Designing a minibinder for a DUF4384 domain-containing protein from Moorena

The starting design is a 73-residue minibinder that pairs its second strand with a strand of the target, a DUF4384 domain-containing protein from Moorena. Its second helix rests on a largely hydrophobic surface, while its first strand, first helix and loops add further contacts. All structures and outcomes here are model predictions, so experiments might show different effects on binding.

Target sequence: MVVPPGKKDEPPVIGLNIPYYMHVELDCDQQHLLLLNRGLDTNYVVCPSQAFAPVNRLKDKKILMPQSGAMCEEIKFDTVGQEEFLAIVLDDSLDLPWLTPNEEEPAPIWNPERLKELWTRLGEDSNNWQAFYRSFQVVEAFA

Starting binder sequence: NLHVSEPVEAYPMTKEEYLKFRKENADEDDDDDDDLDAEFNKVAKLAKKSKSGGKLIIFFFASSEAVLYLLSQ

The predicted pose of the binder on its target:
């Protein structure tokens, strides 16, 4: 009999306009985090960035954002909908200018040109990496 | 009311899995300007199907609750 596909897991939920810290934890240490966010309207680099995470080297298998040296004090989502995260964990940092924290572009956007540049660099044999994907659903605030 | 998301594991994808996908005959559609997020979408799809890789856990907690949490330490 046809069984409708069930939801194997519910999307994790975060609240609209709530000031958050974001915690990322891995089972390894001493690697570098590249964290991309795809939002409804804008695509940001969260780590490394002057806005949220000037230091992208993992310490104690974790990174908490915003960091104490960052320009922002919180991460907040102002639109109901899906927020997606792509974390790339690399042995070596990438030497791309837009991935160097700076005050002129504190939260860099990524676009098709920057994404193609990134994937070209990720294809090089000298740098091992692994990617991770997760989405969250932004909902109106909890009562 | 708790402002902490449940910790969740992200879906892993190894470099080798990605490079294998790129080398197969499946890269016919990914160079157009009208597909702005093509590479992001490919990685997301592959990660959801991957059977191997490390662990990465993500969660969020509210700034106001972070202050209360730190004070309770």
């Amino acid at each position: 009999m046809v069984v409708p596909p069930g939801k194997k897991d519910e999307p994790p939920v975060i609240g609209l306009n709530i000031p958050y810290y974001m915690h990322v934890e891995l089972d390894c240490d001493q690697q570098h985090l590249l964290l991309l966010n795809r939002g409804l309207d804008t695509n940001y680099v969260v780590c490394p960035s002057q806005a949220f995470a000037p230091v992208n080297r993992l310490k104690d298998k974790k990174i908490l954002m915003p960091q104490s040296g960052a320009m922002c004090e919180e991460i907040k989502f102002d639109t109901v909908g899906q927020e997606e995260f792509l974390a790339i964990v690399l042995d070596d940092s990438l030497d791309l200018p837009w991935l160097t924290p700076n005050e002129e572009e504190p939260a860099p956007i990524w676009n098709p040109e920057r994404l193609k540049e990134l994937w070209t660099r990720l294809g090089e044999d000298s740098n091992n990496w692994q990617a991770f994907y997760r989405s969250f659903q932004v909902v109106e605030a909890f009562a | 009311n708790l402002h902490v998301s449940e910790p969740v594991e992200a879906y892993p994808m190894t470099k080798e899995e990605y490079l294998k996908f790129r080398k197969e005959n499946a890269d016919e559609d990914d160079d157009d300007d009208d597909d702005l997020d093509a590479e992001f979408n490919k990685v997301a799809k592959l990660a959801k199907k991957s059977k191997s890789g490390g662990k990465l856990i993500i969660f969020f907690f509210a700034s106001s609750e972070a202050v209360l949490y730190l004070l309770s330490q």

Each trial mutates the current lead, which at first is the starting design.

1. What does Phe60Tyr do to a second-strand residue that sits among the target's Ile14, Tyr20, Met22, Phe77, Phe85 and Phe136? The variant is predicted to bind better and becomes the current lead. The strand slips by one residue: Tyr60 hydrogen-bonds to target His23 and Glu25, while binder Phe61 takes over the hydrophobic pocket. The added hydroxyl probably suits these polar partners better than the pocket.

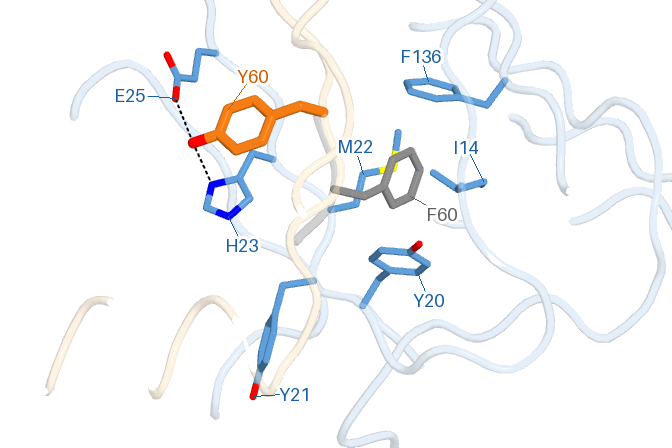
Phe60Tyr is shown with the old side chain gray, the new one orange and target residues, including His23 and Glu25, blue. The close-ups each come from a single predicted structure, whose polar contacts are dashed; the text goes by what most predictions agree on, which may be fewer bonds.

2. How does Phe61Thr fare, replacing the ring now in that pocket? Predicted affinity is far lower. The binder shifts, and Thr61 touches only target Ile18 and Tyr20. A small polar side chain probably cannot fill the space the ring leaves.

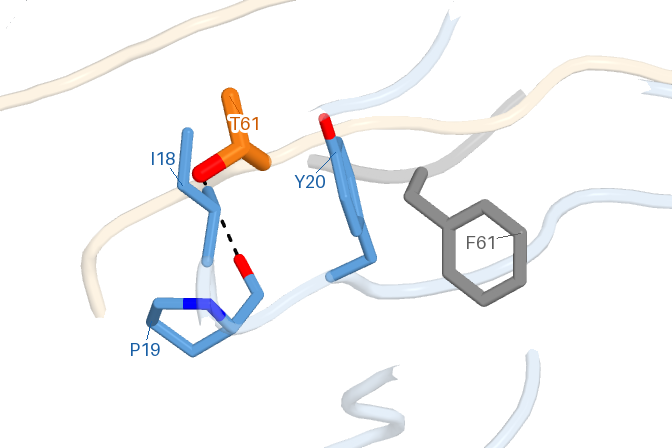
Phe61Thr appears near target Ile18, Pro19 and Tyr20, with the old binder laid onto the new pose.

3. What follows from Glu9Asp, Leu36Ile and Ala62Glu, where the backbones of Glu9 and Ala62 bond to target Arg134 and Tyr21, and binder Leu36 touches target Pro112? The combination is predicted to bind worse. Ile36 keeps its contact and Glu62 adds a hydrogen bond to target His23, but Asp9 loses its bond. That loss may contribute, though no mutation is isolated.

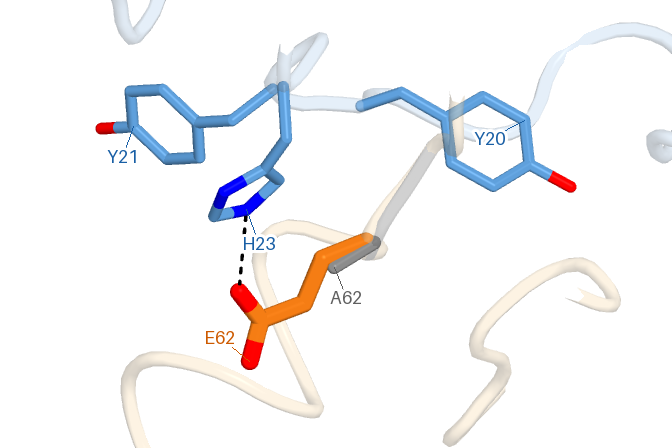
Ala62Glu is drawn with target Tyr20, Tyr21 and His23.

4. What about His3Asn, Asp37Ser and Ala47Val? In the current lead, His3 hydrogen-bonds to target Tyr20, while on the second helix Asp37 forms a salt bridge with target Arg38 and Ala47 meets target Phe132 and Tyr133. This variant is predicted to bind far worse. The hydrogen bond and salt bridge disappear, and Val47 also reaches target Ala131. Lost polar contacts, crowding or both could be responsible.

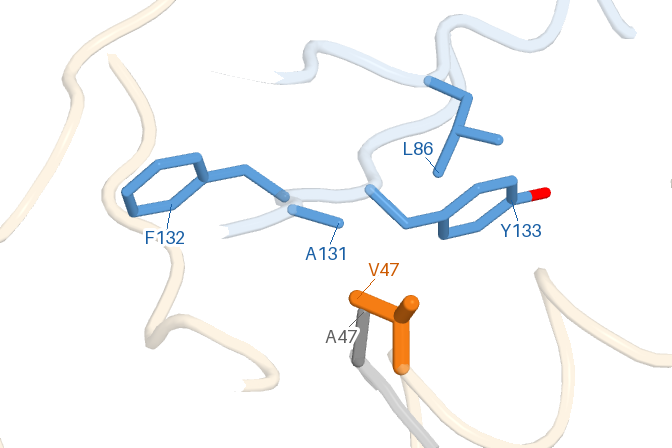
Ala47Val sits beside target Leu86, Ala131, Phe132 and Tyr133.

5. Does Ala62Val matter, at a strand position that pairs with the backbone of target Tyr21? Predicted affinity is about the same, and alanine stays. Val62 keeps the pairing and adds contact with target His23, suggesting that the backbone does most of the work here.

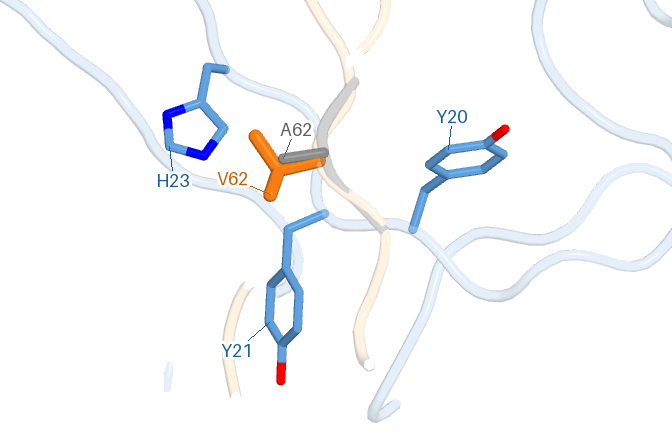
Ala62Val is shown with target Tyr20, Tyr21 and His23.

6. How do Asp33Glu, Ile58Leu and Tyr60His act together? Loop residue Asp33 has a salt bridge to target Lys116, Ile58 pairs with target Glu25, and Tyr60 bonds to target His23 and Glu25. Predicted affinity is much lower. Glu33 has no stable partner, and although Leu58 and His60 keep their backbone pairing, the tyrosine's side-chain hydrogen bonds are gone. Either polar loss could matter.

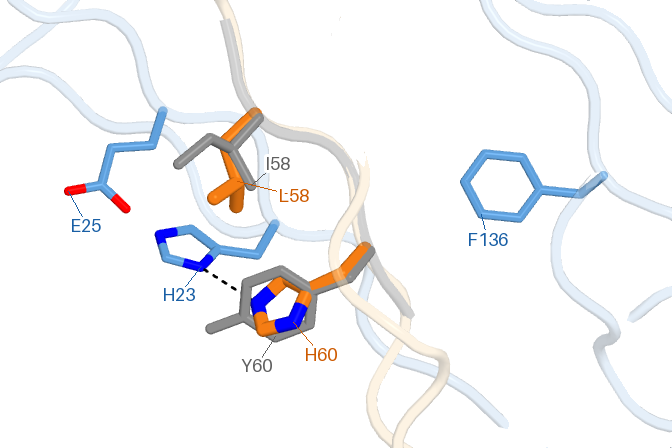
Tyr60His and Ile58Leu appear with target His23, Glu25 and Phe136.

7. What happens with Ile58Thr alone, where isoleucine makes just a backbone pairing with target Glu25? The design is predicted to bind better and becomes the current lead. Thr58 makes the same pairing, so the contacts do not explain the gain. Threonine may combine a strand-favoring branched shape with a better match to polar surroundings.

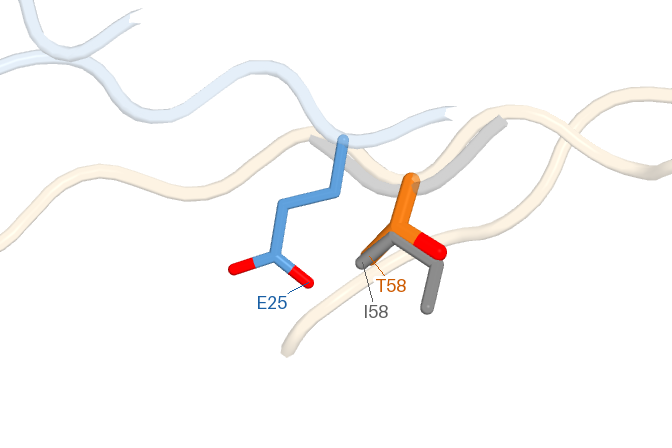
Ile58Thr lies beside target Glu25.

8. What comes of Leu19Ile, Ala44Ile and Thr58Ser, whose original residues respectively graze the target's Gly123, rest on its Tyr133 and pair with its Glu25? The variant is predicted to bind far worse. All three contacts persist, leaving the cause unclear. Elsewhere, binder Glu9 loses its bond to target Arg134 and binder Lys55 its salt bridge to target Asp27; serine's weaker strand preference may also count.

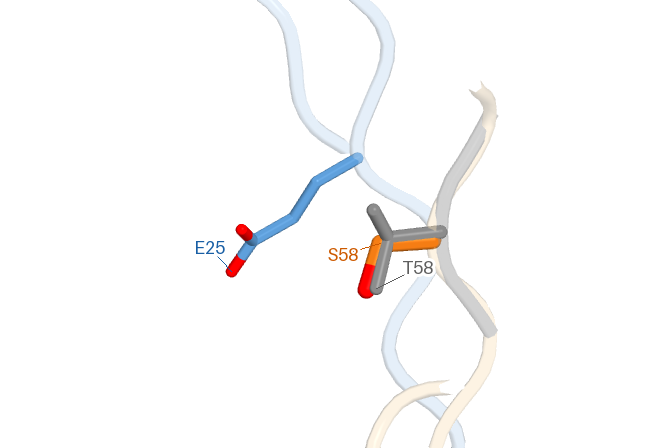
Thr58Ser is drawn with target Glu25.

9. How does the binder respond to Lys15Glu, Tyr60Phe and Phe61His? First-helix Lys15 bonds to the target backbone at Glu124, Asn127 and Trp129, Tyr60 bonds to target His23 and Glu25, and Phe61 fills the pocket. Predicted affinity is far lower, and the binder cannot be placed reliably. Charge reversal, a missing hydroxyl and a polar ring in the pocket are all plausible causes.

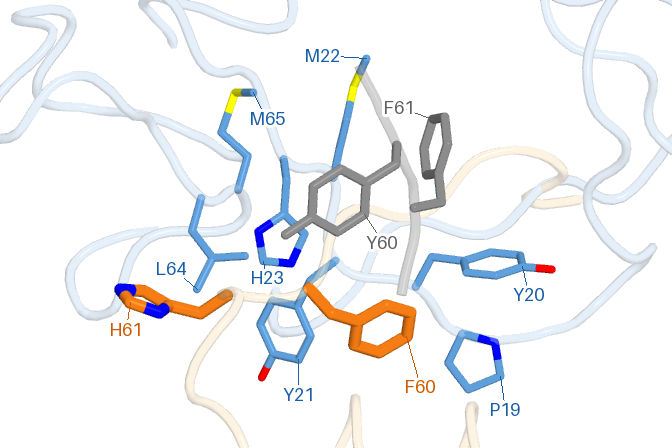
Phe61His and Tyr60Phe are laid onto the earlier design's pose near target Tyr20, Tyr21, Met22 and His23.

10. What does Phe59Lys do, where the strand's ring lies against target Met22, Val24, Ala87, Phe132, Arg134 and Phe136? It is predicted to bind much worse. No dependable binding arrangement emerges, probably because burying a charge in this mostly hydrophobic patch is costly.

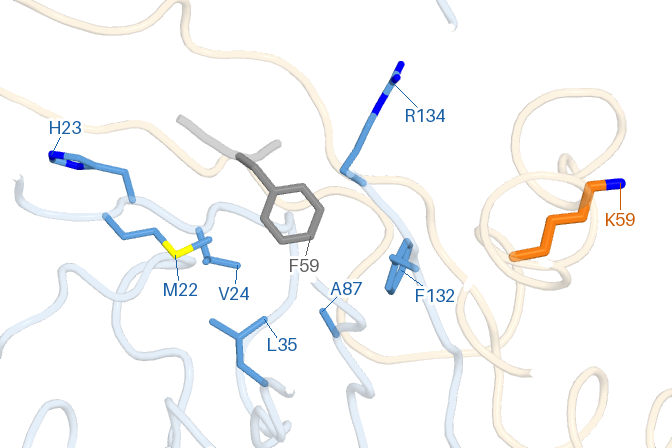
Phe59Lys is laid onto the earlier design's pose near target Met22, Val24, Ala87 and Phe132.

11. What about Ser64Lys, just past the strand, where serine touches target Pro19 and bonds to its backbone? Predicted affinity hardly changes, so the current lead stands. Lys64 gains contact with target Tyr21 and a salt bridge to target Glu74, perhaps offset by losing serine's side-chain hydrogen bond.

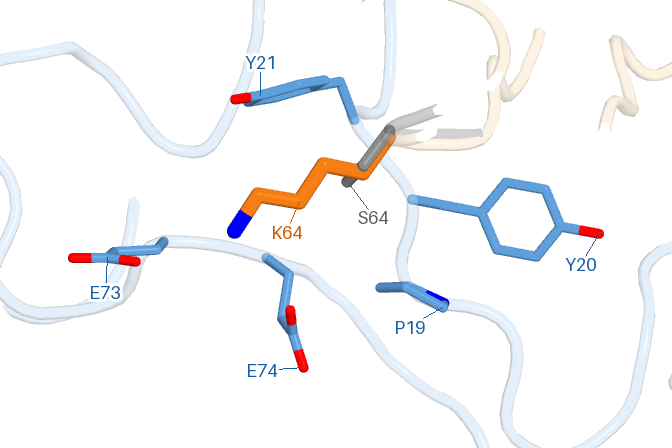
Ser64Lys appears with target Pro19, Tyr21 and Glu74.

12. Does Ile57Leu make a difference where the strand meets target Val24, Leu26 and Phe132? The variant is predicted to bind about as well and is not kept. Leucine touches the same residues, suggesting that either hydrophobic shape fits.

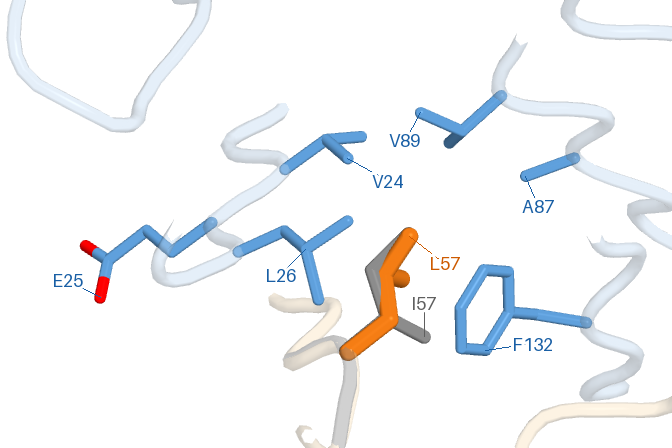
Ile57Leu sits among target Val24, Leu26 and Phe132.

13. How does Glu9Arg fare, reversing the charge of a first-strand residue whose backbone bonds to target Arg134? Predicted affinity is essentially unchanged, and glutamate stays. Arg9 keeps the bond, which presumably depends little on side-chain charge.

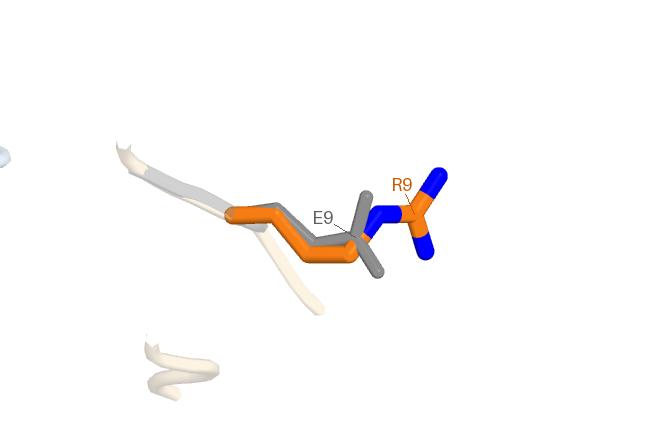
Glu9Arg is shown with no target residue close enough to draw.

14. What does Ala44Val change where the second helix rests on target Tyr133? Predicted affinity stays about level, and the mutation is set aside. Val44 touches the same ring, so its extra bulk seems to add little.

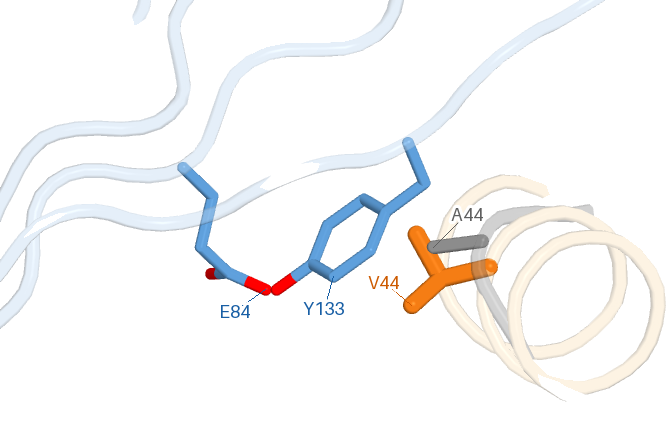
Ala44Val is drawn with target Glu84 and Tyr133.

15. What results from Ser5Thr, Phe40Trp and Ser64Val? Loop residue Ser5 brushes target Val13, Ile14 and Phe136, second-helix Phe40 contacts target Arg38, Leu86 and Trp110, and Ser64 bonds to target Pro19. Predicted affinity is higher, and all three enter the current lead. Thr5 remains peripheral, Trp40 also reaches target Leu36 and Leu115, and Val64 trades a side-chain hydrogen bond for contact with target Tyr20 and Tyr21. Broader hydrophobic packing is a likely reason, but no single mutation can be credited.

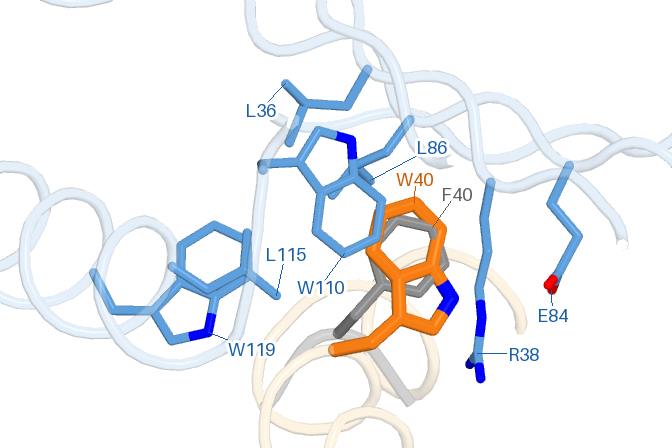
Phe40Trp appears among target Leu36, Arg38, Leu86, Trp110 and Leu115.

16. What does Tyr18Val do in the first helix, where tyrosine leans on target Trp129? The design is predicted to bind worse. Val18 touches target Trp119 as well as Trp129, but binder Met13 loses contact with that same Trp129, and binder Lys15 loses its bond to target Glu124. The larger ring may help position these neighbors.

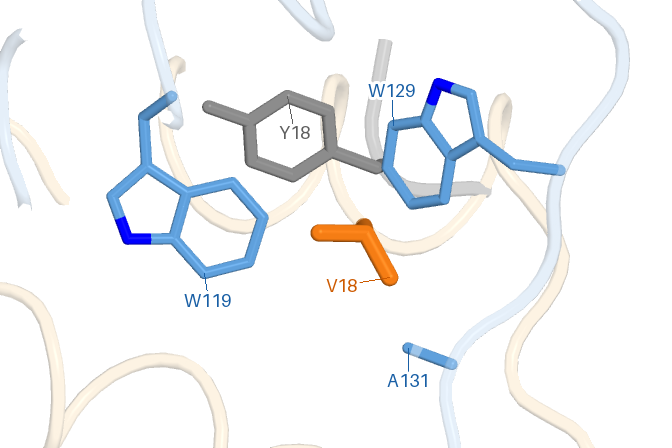
Tyr18Val is shown with target Trp119, Trp129 and Ala131.

17. And Tyr18Asn, which puts a polar amide in place of that ring on target Trp129? Predicted affinity is lower. Asn18 keeps the contact, but binder Lys15 loses its bonds to target Glu124 and Asn127. With both a nonpolar and a polar replacement falling short, tyrosine's size or aromatic shape probably matters.

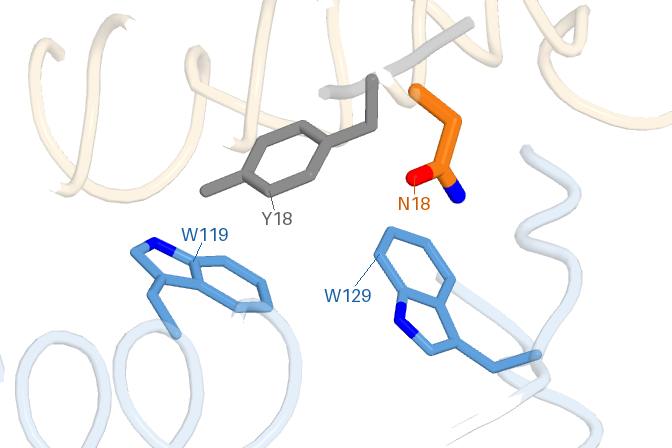
Tyr18Asn lies near target Trp119 and Trp129.

The best design overall comes from trial 15 and carries Ser5Thr, Phe40Trp, Ile58Thr, Phe60Tyr and Ser64Val. It is predicted to bind far better than the starting design, with a confidently modelled interface.

Final binder sequence: NLHVTEPVEAYPMTKEEYLKFRKENADEDDDDDDDLDAEWNKVAKLAKKSKSGGKLITFYFASVEAVLYLLSQ

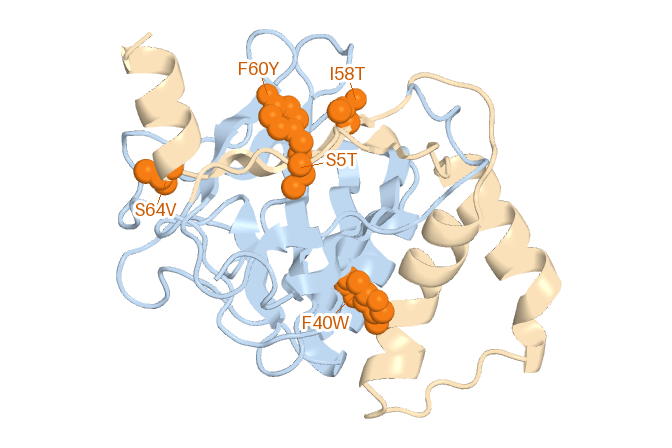
The final complex shows the target in pale blue, the binder in pale orange and side chains that differ from the start as orange spheres.

Against this target, the predictions favor a binder strand paired along target Tyr21 to Glu25, with two distinct faces. One is hydrophobic, with isoleucine or leucine at binder position 57 and phenylalanine at 59 and 61. The other is more polar, with Thr58 and a hydrogen-bonding Tyr60 beside target Glu25 and His23.

Beyond the strand, they favor binder Tyr18 against target Trp129 and, as part of a combination, hydrophobic Trp40 and Val64. The best design also retains Lys15 for bonds to the target backbone and Asp37 for its salt bridge to target Arg38, though neither is tested alone. Binder positions 9, 44 and 62 each tolerate the single substitution tried, without gain. The predictions argue against charged or small polar residues in the two phenylalanine pockets, against shrinking Tyr18 and, less certainly, against giving up established hydrogen bonds and salt bridges without a compensating contact.